The target was pyruvate carboxylase subunit B from Euryarchaeota.

Target sequence: MPERILRAPIPGIVQSIVVKEGQNVKFGETVVFINVMKMENPVAANANGKIKKVLVKEWDEIHYGDPLFIIEEK

Starting nanobody, numbered sequentially along the chain: QVQLVESGGGLVQPGGSLRLSCAASGSTSGVIIYGWYRQAPGEQRESVASMLNDGITVYADSVKGRFTISRDNAKNTVALQMNSLKPEDTAVYYCHAFERVGRSRSHYWGQGTQVTVSS

Structure prediction before any mutation:
């Protein structure tokens, strides 16, 4: 099963993580909200599969390209 | 801070193999991902292979089955075994470390090592 890294498409502060390790996700499904200039920005899964790792916590400061999740592609 | 030094680049014929090595030094306890990126002229730097501390590996689709990332914790080195090389693999290869300390994230890069695949 190929693993994929989902990376931050924008910088910001992690506001809420709406998935857990072991949870199945579909391509395009929101997995985290990142606050940018007081606006919530959804970040979507880049594969169908299972969340293998959650690499962030709420209130983490992230930059463009930072690893957020490892997804085990189905 | 983390210092990364690559070695092992060179000129190789199509179908050949090379092994890149990266020595990591400094304050490495916060590093959670080591990896290799590459950049061809006129292109953006792209991830090639990554390894998490627990051994999970991630490969770009273009190298899957041909490249293998490995780690020697005793020597604090990360290697990229590159087999079945193609002209399209020609690029500067950079060792990469991603550090997480508290709420902060940092990326560290080596100087790069040239890989040229040409007949």
């Amino acid at each position: 099963m190929p693993e994929r890294i989902l990376r931050a498409p924008i910088p910001g502060i992690v506001q809420s993580i709406v998935v857990k390790e072991g949870q199945n996700v579909k391509f395009g499904e929101t997995v985290v909200f990142i606050n940018v200039m007081k606006m919530e920005n959804p970040v979507a899964a880049n594969a169908n599969g299972k969340i293998k790792k959650v690499l962030v916590k709420e209130w983490d400061e992230i930059h463009y390209g930072d690893p957020l999740f490892i997804i085990e592609e189905k | 801070q983390v210092q990364l030094v690559e070695s092992g680049g060179g000129l190789v014929q199509p179908g050949g193999s090379l092994r890149l090595s990266c020595a990591a030094s400094g304050s490495t306890s916060g590093v959670i991902i080591y990896g290799w990126y590459r950049q061809a002229p006129g292109e953006q730097r792209e991830s090639v292979a990554s390894m998490l501390n627990d051994g999970i590996t991630v490969y770009a689709d273009s190298v899957k089955g041909r490249f293998t990332i490995s780690r020697d914790n005793a020597k604090n080195t990360v290697a990229l075994q590159m087999n079945s090389l193609k002209p399209e693999d020609t690029a500067v290869y950079y060792c990469h470390a991603f550090e997480r300390v508290g709420r902060s994230r940092s990326h560290y890069w080596g100087q790069g090592t040239q890989v040229t695949v040409s007949s």

All structures and binding outcomes described here were computed, and none was measured.

Phe98→Tyr, in the binder's CDR3 — predicted call: better. The phenylalanine had rested against target Asp66 and Pro67, and tyrosine kept that packing while adding a hydrogen bond to Asp66. The new hydroxyl probably accounted for the gain, even though binder Arg100 lost its hydrogen bond to the backbone of target Leu55. This mutant became the running best.

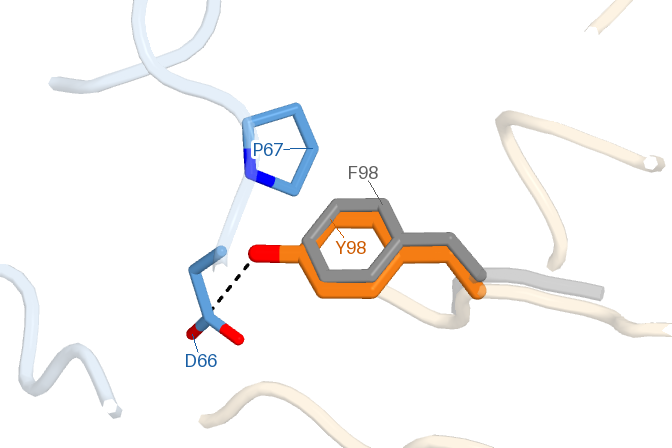
Phe98→Tyr beside target Asp66 and Pro67, with the old side chain gray, the new one orange and target residues blue. Throughout, dashed lines are the polar contacts of just the one model drawn; the discussion ignores those that don't recur across predictions.

With Tyr98→Pro, the prediction was that the binder might well bind the target far less avidly. The model could not place this mutant reliably. Proline offered neither the ring that had covered target Asp66 and Pro67 nor the hydroxyl, and it may also have distorted the backbone at the base of CDR3. Tyr98 stayed.

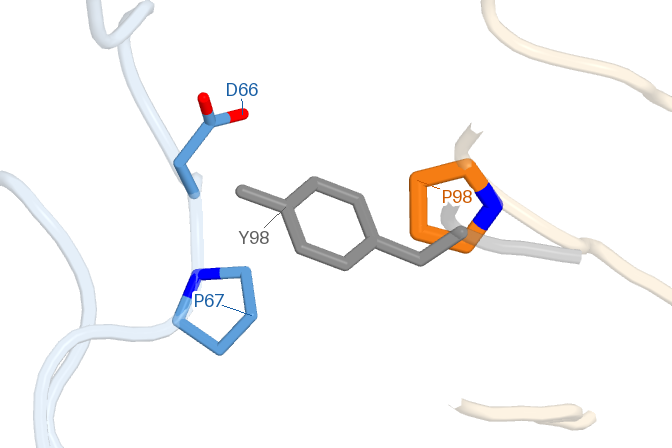
Tyr98→Pro, laid onto the earlier design's pose, near target Asp66 and Pro67.

As far as predicted binding went, Val58→Ile in CDR2 was detrimental. Valine had lain along target Glu3, Arg4 and Ile5, whereas isoleucine met only Ile5. The extra carbon apparently spoiled a close fit against this strand, and the swap was dropped.

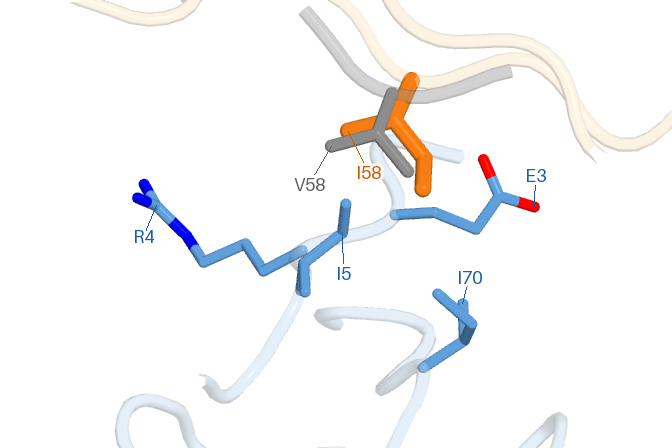
Val58→Ile with target Glu3, Arg4, Ile5 and Ile70.

Entry for the mutant combining Asp54→Glu and Ile56→Gln in CDR2 with Arg105→Gln in CDR3. Computed verdict: severely impaired binder. In the running best, Asp54 had formed a salt bridge with target Lys53, Ile56 had leaned on target Lys52, and Arg105 had held target Asp60 and the Leu55 backbone. No dependable complex emerged. Removing the positive charge beside Asp60 may have hurt, but the swaps could not be judged separately.

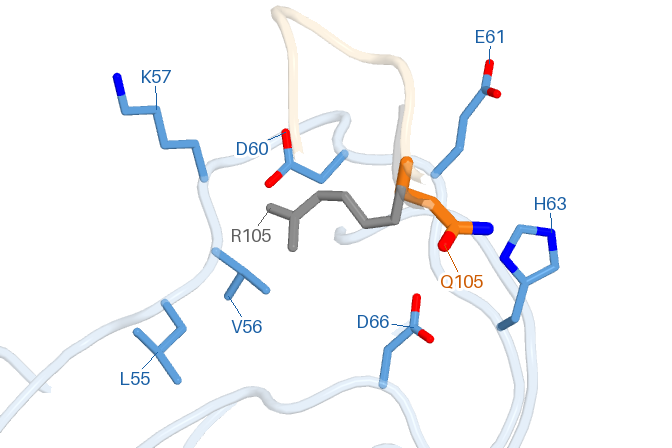
Arg105→Gln, laid onto the earlier design's pose, with target residues including Leu55, Asp60 and Asp66.

Seemingly, the Arg105→Lys mutant's modelled affinity was lower than that of the running best. Lysine kept the salt bridge with target Asp60, but bonded to the target backbone at Glu61 instead of Leu55. Binder Tyr98 also lost its hold on target Asp66. Charge alone therefore seemed insufficient, and arginine's longer reach and broad guanidinium group may have helped seat the loop.

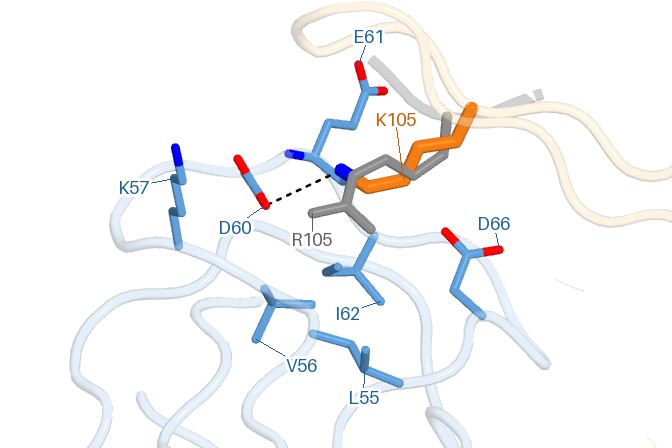
Arg105→Lys among target residues including Leu55, Asp60, Glu61 and Asp66.

Gly102→Gln was predicted to leave the binder about as potent at binding the target as the running best. Both residues only grazed target Asp60 from this point in CDR3, so the added side chain presumably had little to work with. Glycine was retained.

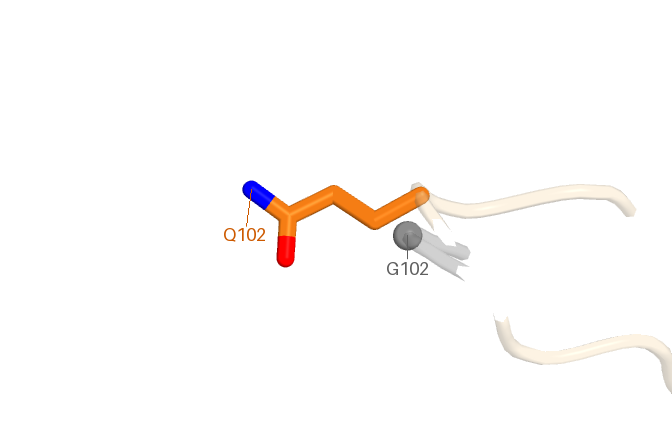
Gly102→Gln, with no target residue near enough to be drawn.

Leu52→Met and Ile56→Asn in CDR2, with His107→Ile in CDR3 — predicted call: much worse. Binder Leu52 had packed against target Lys53 and Ile70, binder Ile56 against target Lys52, and His107 had hydrogen-bonded to target Asp66. The mutant's placement was too uncertain for new contacts to be read. A weakened nonpolar patch on CDR2 was one possible cause.

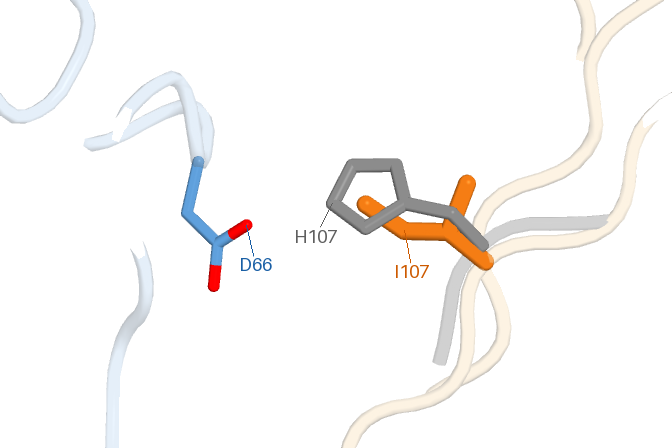
His107→Ile, laid onto the earlier design's pose, beside target Asp66.

With Ser50→Glu in CDR2, the model suggested that the binder might well bind the target more avidly. Serine had hardly reached target Arg7, while the longer, negatively charged glutamate formed a salt bridge with it. No other contact changed, making this pairing the likely source of the gain. Glu50 joined Tyr98 in the running best.

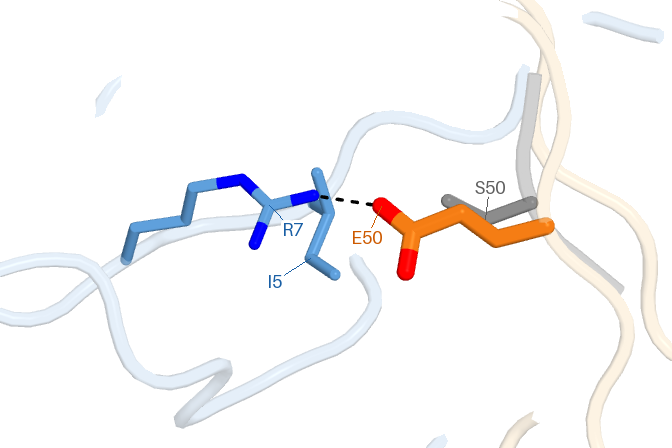
Ser50→Glu with target Ile5 and Arg7.

For binding the target, the combination of Ile33→Arg in CDR1 with Glu50→Ser and Leu52→Phe was computed to be detrimental. The binder settled into a different pose. Arg33 formed a salt bridge with target Asp66 in place of isoleucine's packing against Pro67, and Phe52 lay on target Asp66 and Pro67, away from leucine's partners Lys53 and Ile70. Ser50 gave up the bridge to target Arg7. The new contacts apparently did not repay the loss of the old arrangement.

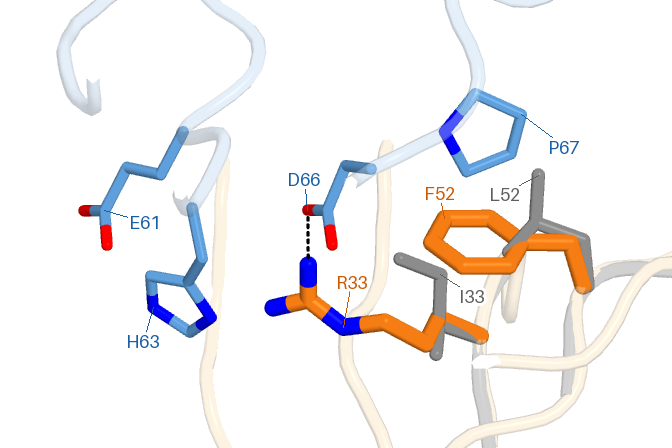
Leu52→Phe and Ile33→Arg, with the old binder laid onto the new pose, near target Glu61, His63, Asp66 and Pro67.

Entry for the CDR3 mutant Arg100→Lys, Gly102→Pro and Arg103→Lys. Predicted verdict: impaired binder. Lys100 made a hydrogen bond to the backbone of target Leu55, which arginine had only brushed, and Pro102 found no lasting partner. Lys103 lost both arginine's packing against target Trp59 and its main-chain hydrogen bond with target Glu61, while binder Tyr98 lost its bond to target Asp66. The broken backbone pairing suggested a reshaped loop, though no single swap could be blamed.

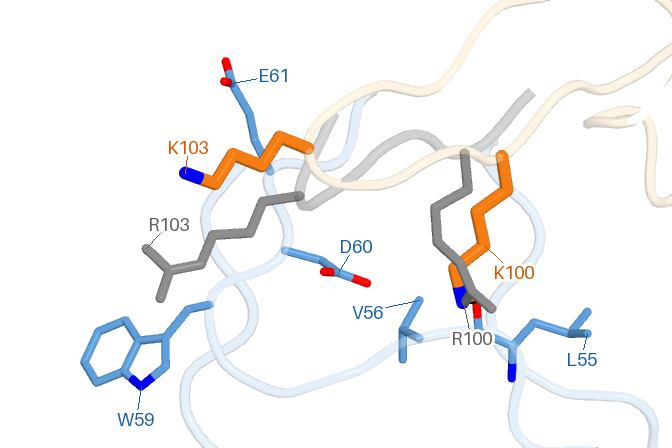
Arg100→Lys and Arg103→Lys with target Leu55, Val56, Trp59, Asp60 and Glu61.

For the mutant carrying Glu50→Gly, Val58→Pro and Tyr98→Phe, predicted affinity seemed far lower than that of the running best. No trustworthy pose was found. The swaps removed the carboxylate facing target Arg7, the valine lying on target Glu3 and Ile5, and the hydroxyl bonded to target Asp66. Glycine and proline may also have unsettled the CDR2 backbone.

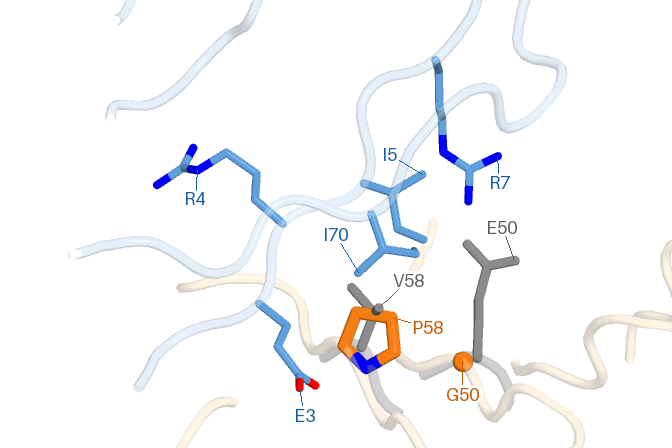
Val58→Pro and Glu50→Gly with target Glu3, Arg4, Ile5, Arg7 and Ile70.

Ile33→Met, by the model's estimate, left the binder about equally potent at binding the target. Methionine preserved the packing against target Pro67 and also reached target Ile5. The added contact may have been offset by the cost of ordering a more flexible side chain. The running best kept Ile33.

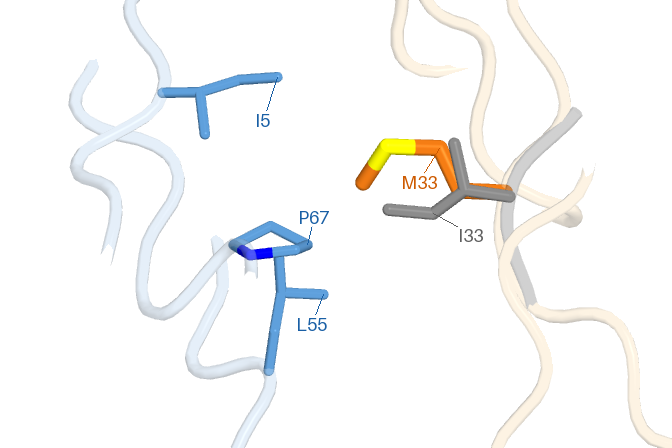
Ile33→Met with target Ile5, Leu55 and Pro67.

Asp54→Glu, Tyr98→Val and Arg105→Lys — computed call: much worse. Glu54 maintained the salt bridge with target Lys53, and Lys105 still held target Asp60 and the Leu55 backbone. Val98, however, made no stable contact where tyrosine had engaged target Asp66 and Pro67. The missing ring was the most visible suspect, although Arg105→Lys had already been unfavorable alone.

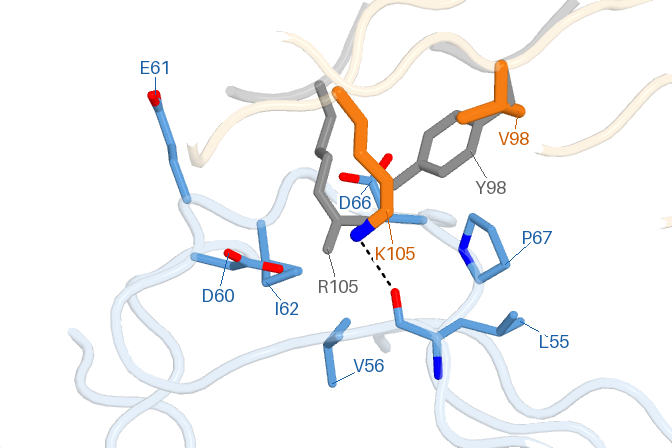
Arg105→Lys and Tyr98→Val with target residues including Leu55, Asp60, Asp66 and Pro67.

With Val101→Arg, Ser104→Asn and His107→Gln, all in CDR3, the binder was expected to bind the target more avidly. The swapped residues' own contacts did not explain this: position 101 stayed free of the target, position 104 still only skimmed target Glu61, and Gln107 gave up histidine's hydrogen bond to target Asp66. Their neighbors changed partners, though. Binder Arg100 now lay against target Asp60 in a salt bridge and bonded to the Glu61 backbone. Binder Arg105 left target Leu55 and Asp60 for a hydrogen bond with His63 and a salt bridge with Asp66. Giving each arginine its own acidic partner may have produced the gain. All three swaps entered the running best together.

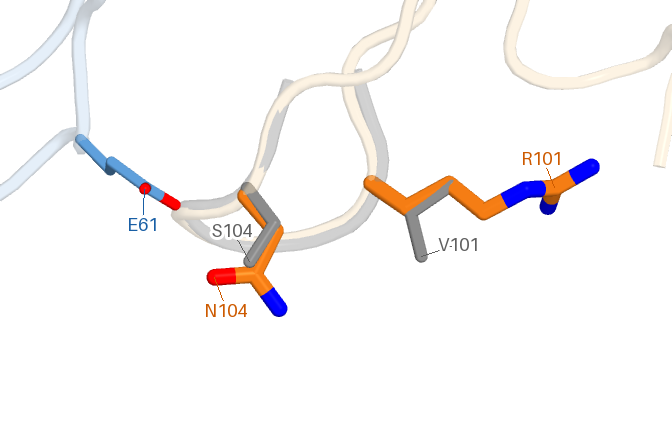
Ser104→Asn and Val101→Arg with target Glu61.

As far as modelled binding went, the set of Ile33→Ser, Tyr59→Trp and Arg103→Lys was strongly detrimental. The binder could no longer be positioned with any certainty. Its Ile33 had covered target Pro67, and its Arg103 had lain on target Trp59 while pairing backbones with Glu61. Binder Tyr59, in CDR2, had made no persistent contact. Lost packing at 33 or 103 was plausible, but an indirect effect of the bulky new tryptophan could not be excluded.

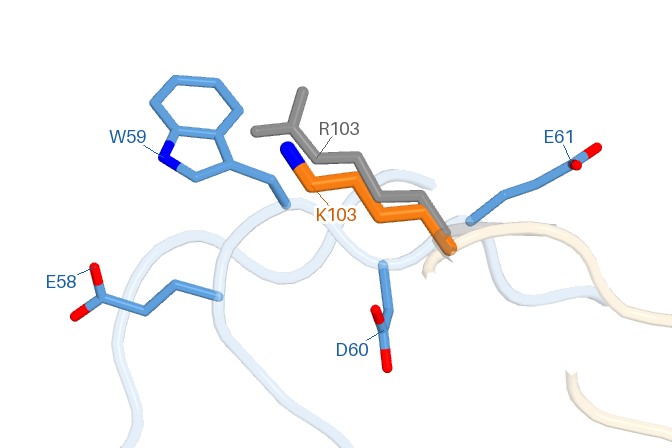
Arg103→Lys, laid onto the earlier design's pose, near target Glu58, Trp59, Asp60 and Glu61.

Entry for the Arg105→His mutant. Predicted verdict: greatly impaired binder. Arginine had engaged target His63 and Asp66, whereas the shorter, mostly neutral histidine packed against and hydrogen-bonded to target Asp60. Binder Arg100 lost its packing there and its bond to the target's Glu61 backbone, ending up against the like charge of target Lys57. One swap thus appeared to undo the placement of both side chains.

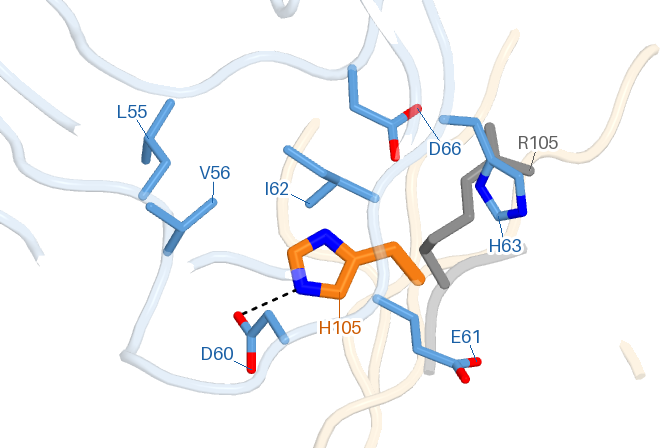
Arg105→His among target residues including Asp60, Glu61, His63 and Asp66.

Seemingly, the Val58→Phe mutant's computed affinity fell below that of the running best. The ring kept valine's contacts with target Glu3, Arg4 and Ile5 and extended to Ile70, but binder framework residue Asp61 lost its salt bridge with target Arg4. As with isoleucine, extra bulk probably disturbed how the binder sat on this strand.

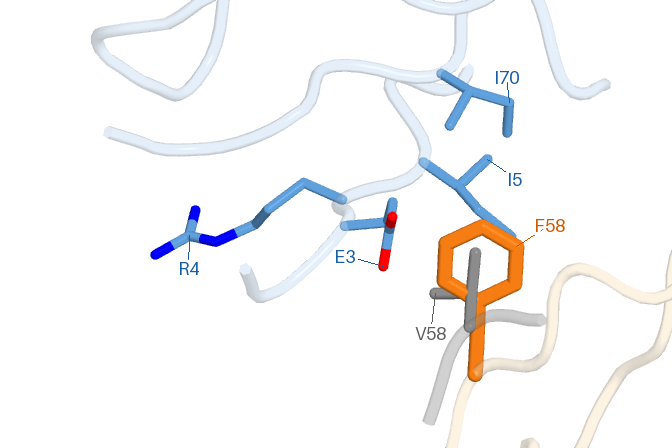
Val58→Phe with target Glu3, Arg4, Ile5 and Ile70.

Glu50→Ile, Ile56→Leu and Arg100→Lys were together predicted to render the binder far less potent at binding the target. Ile50 could not replace the salt bridge with target Arg7, and Lys100 only brushed target Lys57 and Asp60, where arginine had gripped Asp60 and the Glu61 backbone. Binder Arg105 slid from target His63 back to Leu55 and Asp60. Leu56 spread beyond target Lys52 onto Lys53 and Ile70, but binder Leu52 lost contact with Ile70. The redistributed packing apparently could not make up for the lost charge pairs.

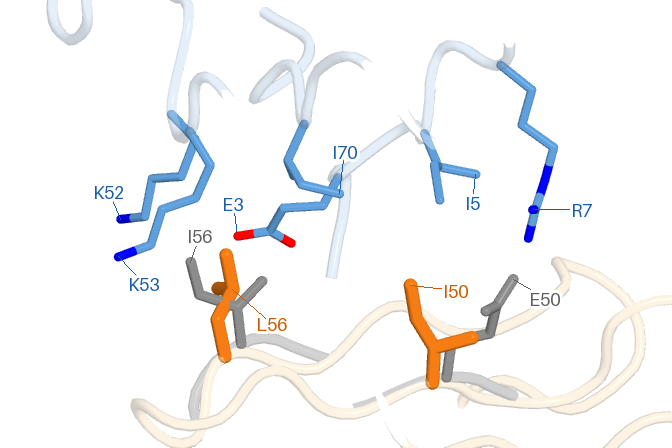
Ile56→Leu and Glu50→Ile with target residues including Arg7, Lys52, Lys53 and Ile70.

The best design overall carried Ser50→Glu, Phe98→Tyr, Val101→Arg, Ser104→Asn and His107→Gln. It was predicted to bind far better than the starting nanobody, and its interface was modelled with confidence.

Final sequence: QVQLVESGGGLVQPGGSLRLSCAASGSTSGVIIYGWYRQAPGEQRESVAEMLNDGITVYADSVKGRFTISRDNAKNTVALQMNSLKPEDTAVYYCHAYERRGRNRSQYWGQGTQVTVSS

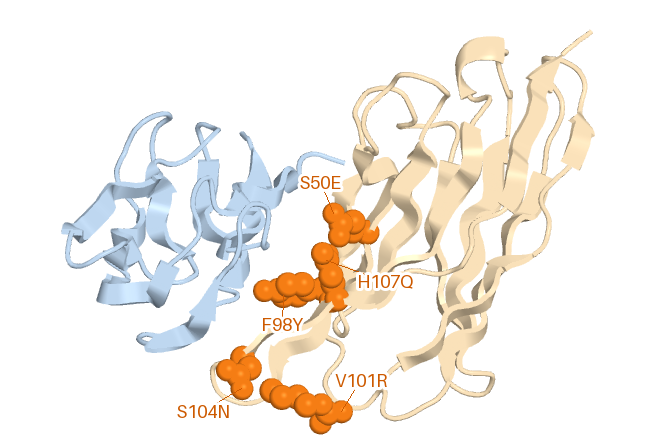
The whole final complex, with the target pale blue, the binder pale orange and side chains that differ from the start shown as orange spheres.

The predictions favored a binder that met the target's basic residues with acids and its acidic stretch with arginines. Binder Glu50, Asp54 and Asp61 paired with target Arg7, Lys53 and Arg4, respectively, though only Glu50 was tested alone. In CDR3, Arg100 took target Asp60, Arg105 took target His63 and Asp66, and Arg103 lay on target Trp59 with its backbone bonded to Glu61. Position 98 did best with tyrosine, which supplied both a ring over target Asp66 and Pro67 and a hydroxyl for Asp66.

For nonpolar packing, the predictions favored a compact valine at binder position 58, with aliphatic side chains kept at 33, 52 and 56. Methionine at 33 and glutamine at 102 were tolerated without benefit. The models argued against larger residues at 58, proline at 98, and lysine or histidine at 105. Less directly, since the swaps came in groups, they also disfavored valine at 98 and lysine at 100 or 103. Preserving a charge or adding a contact was no guarantee of good predicted binding when neighboring residues lost their partners.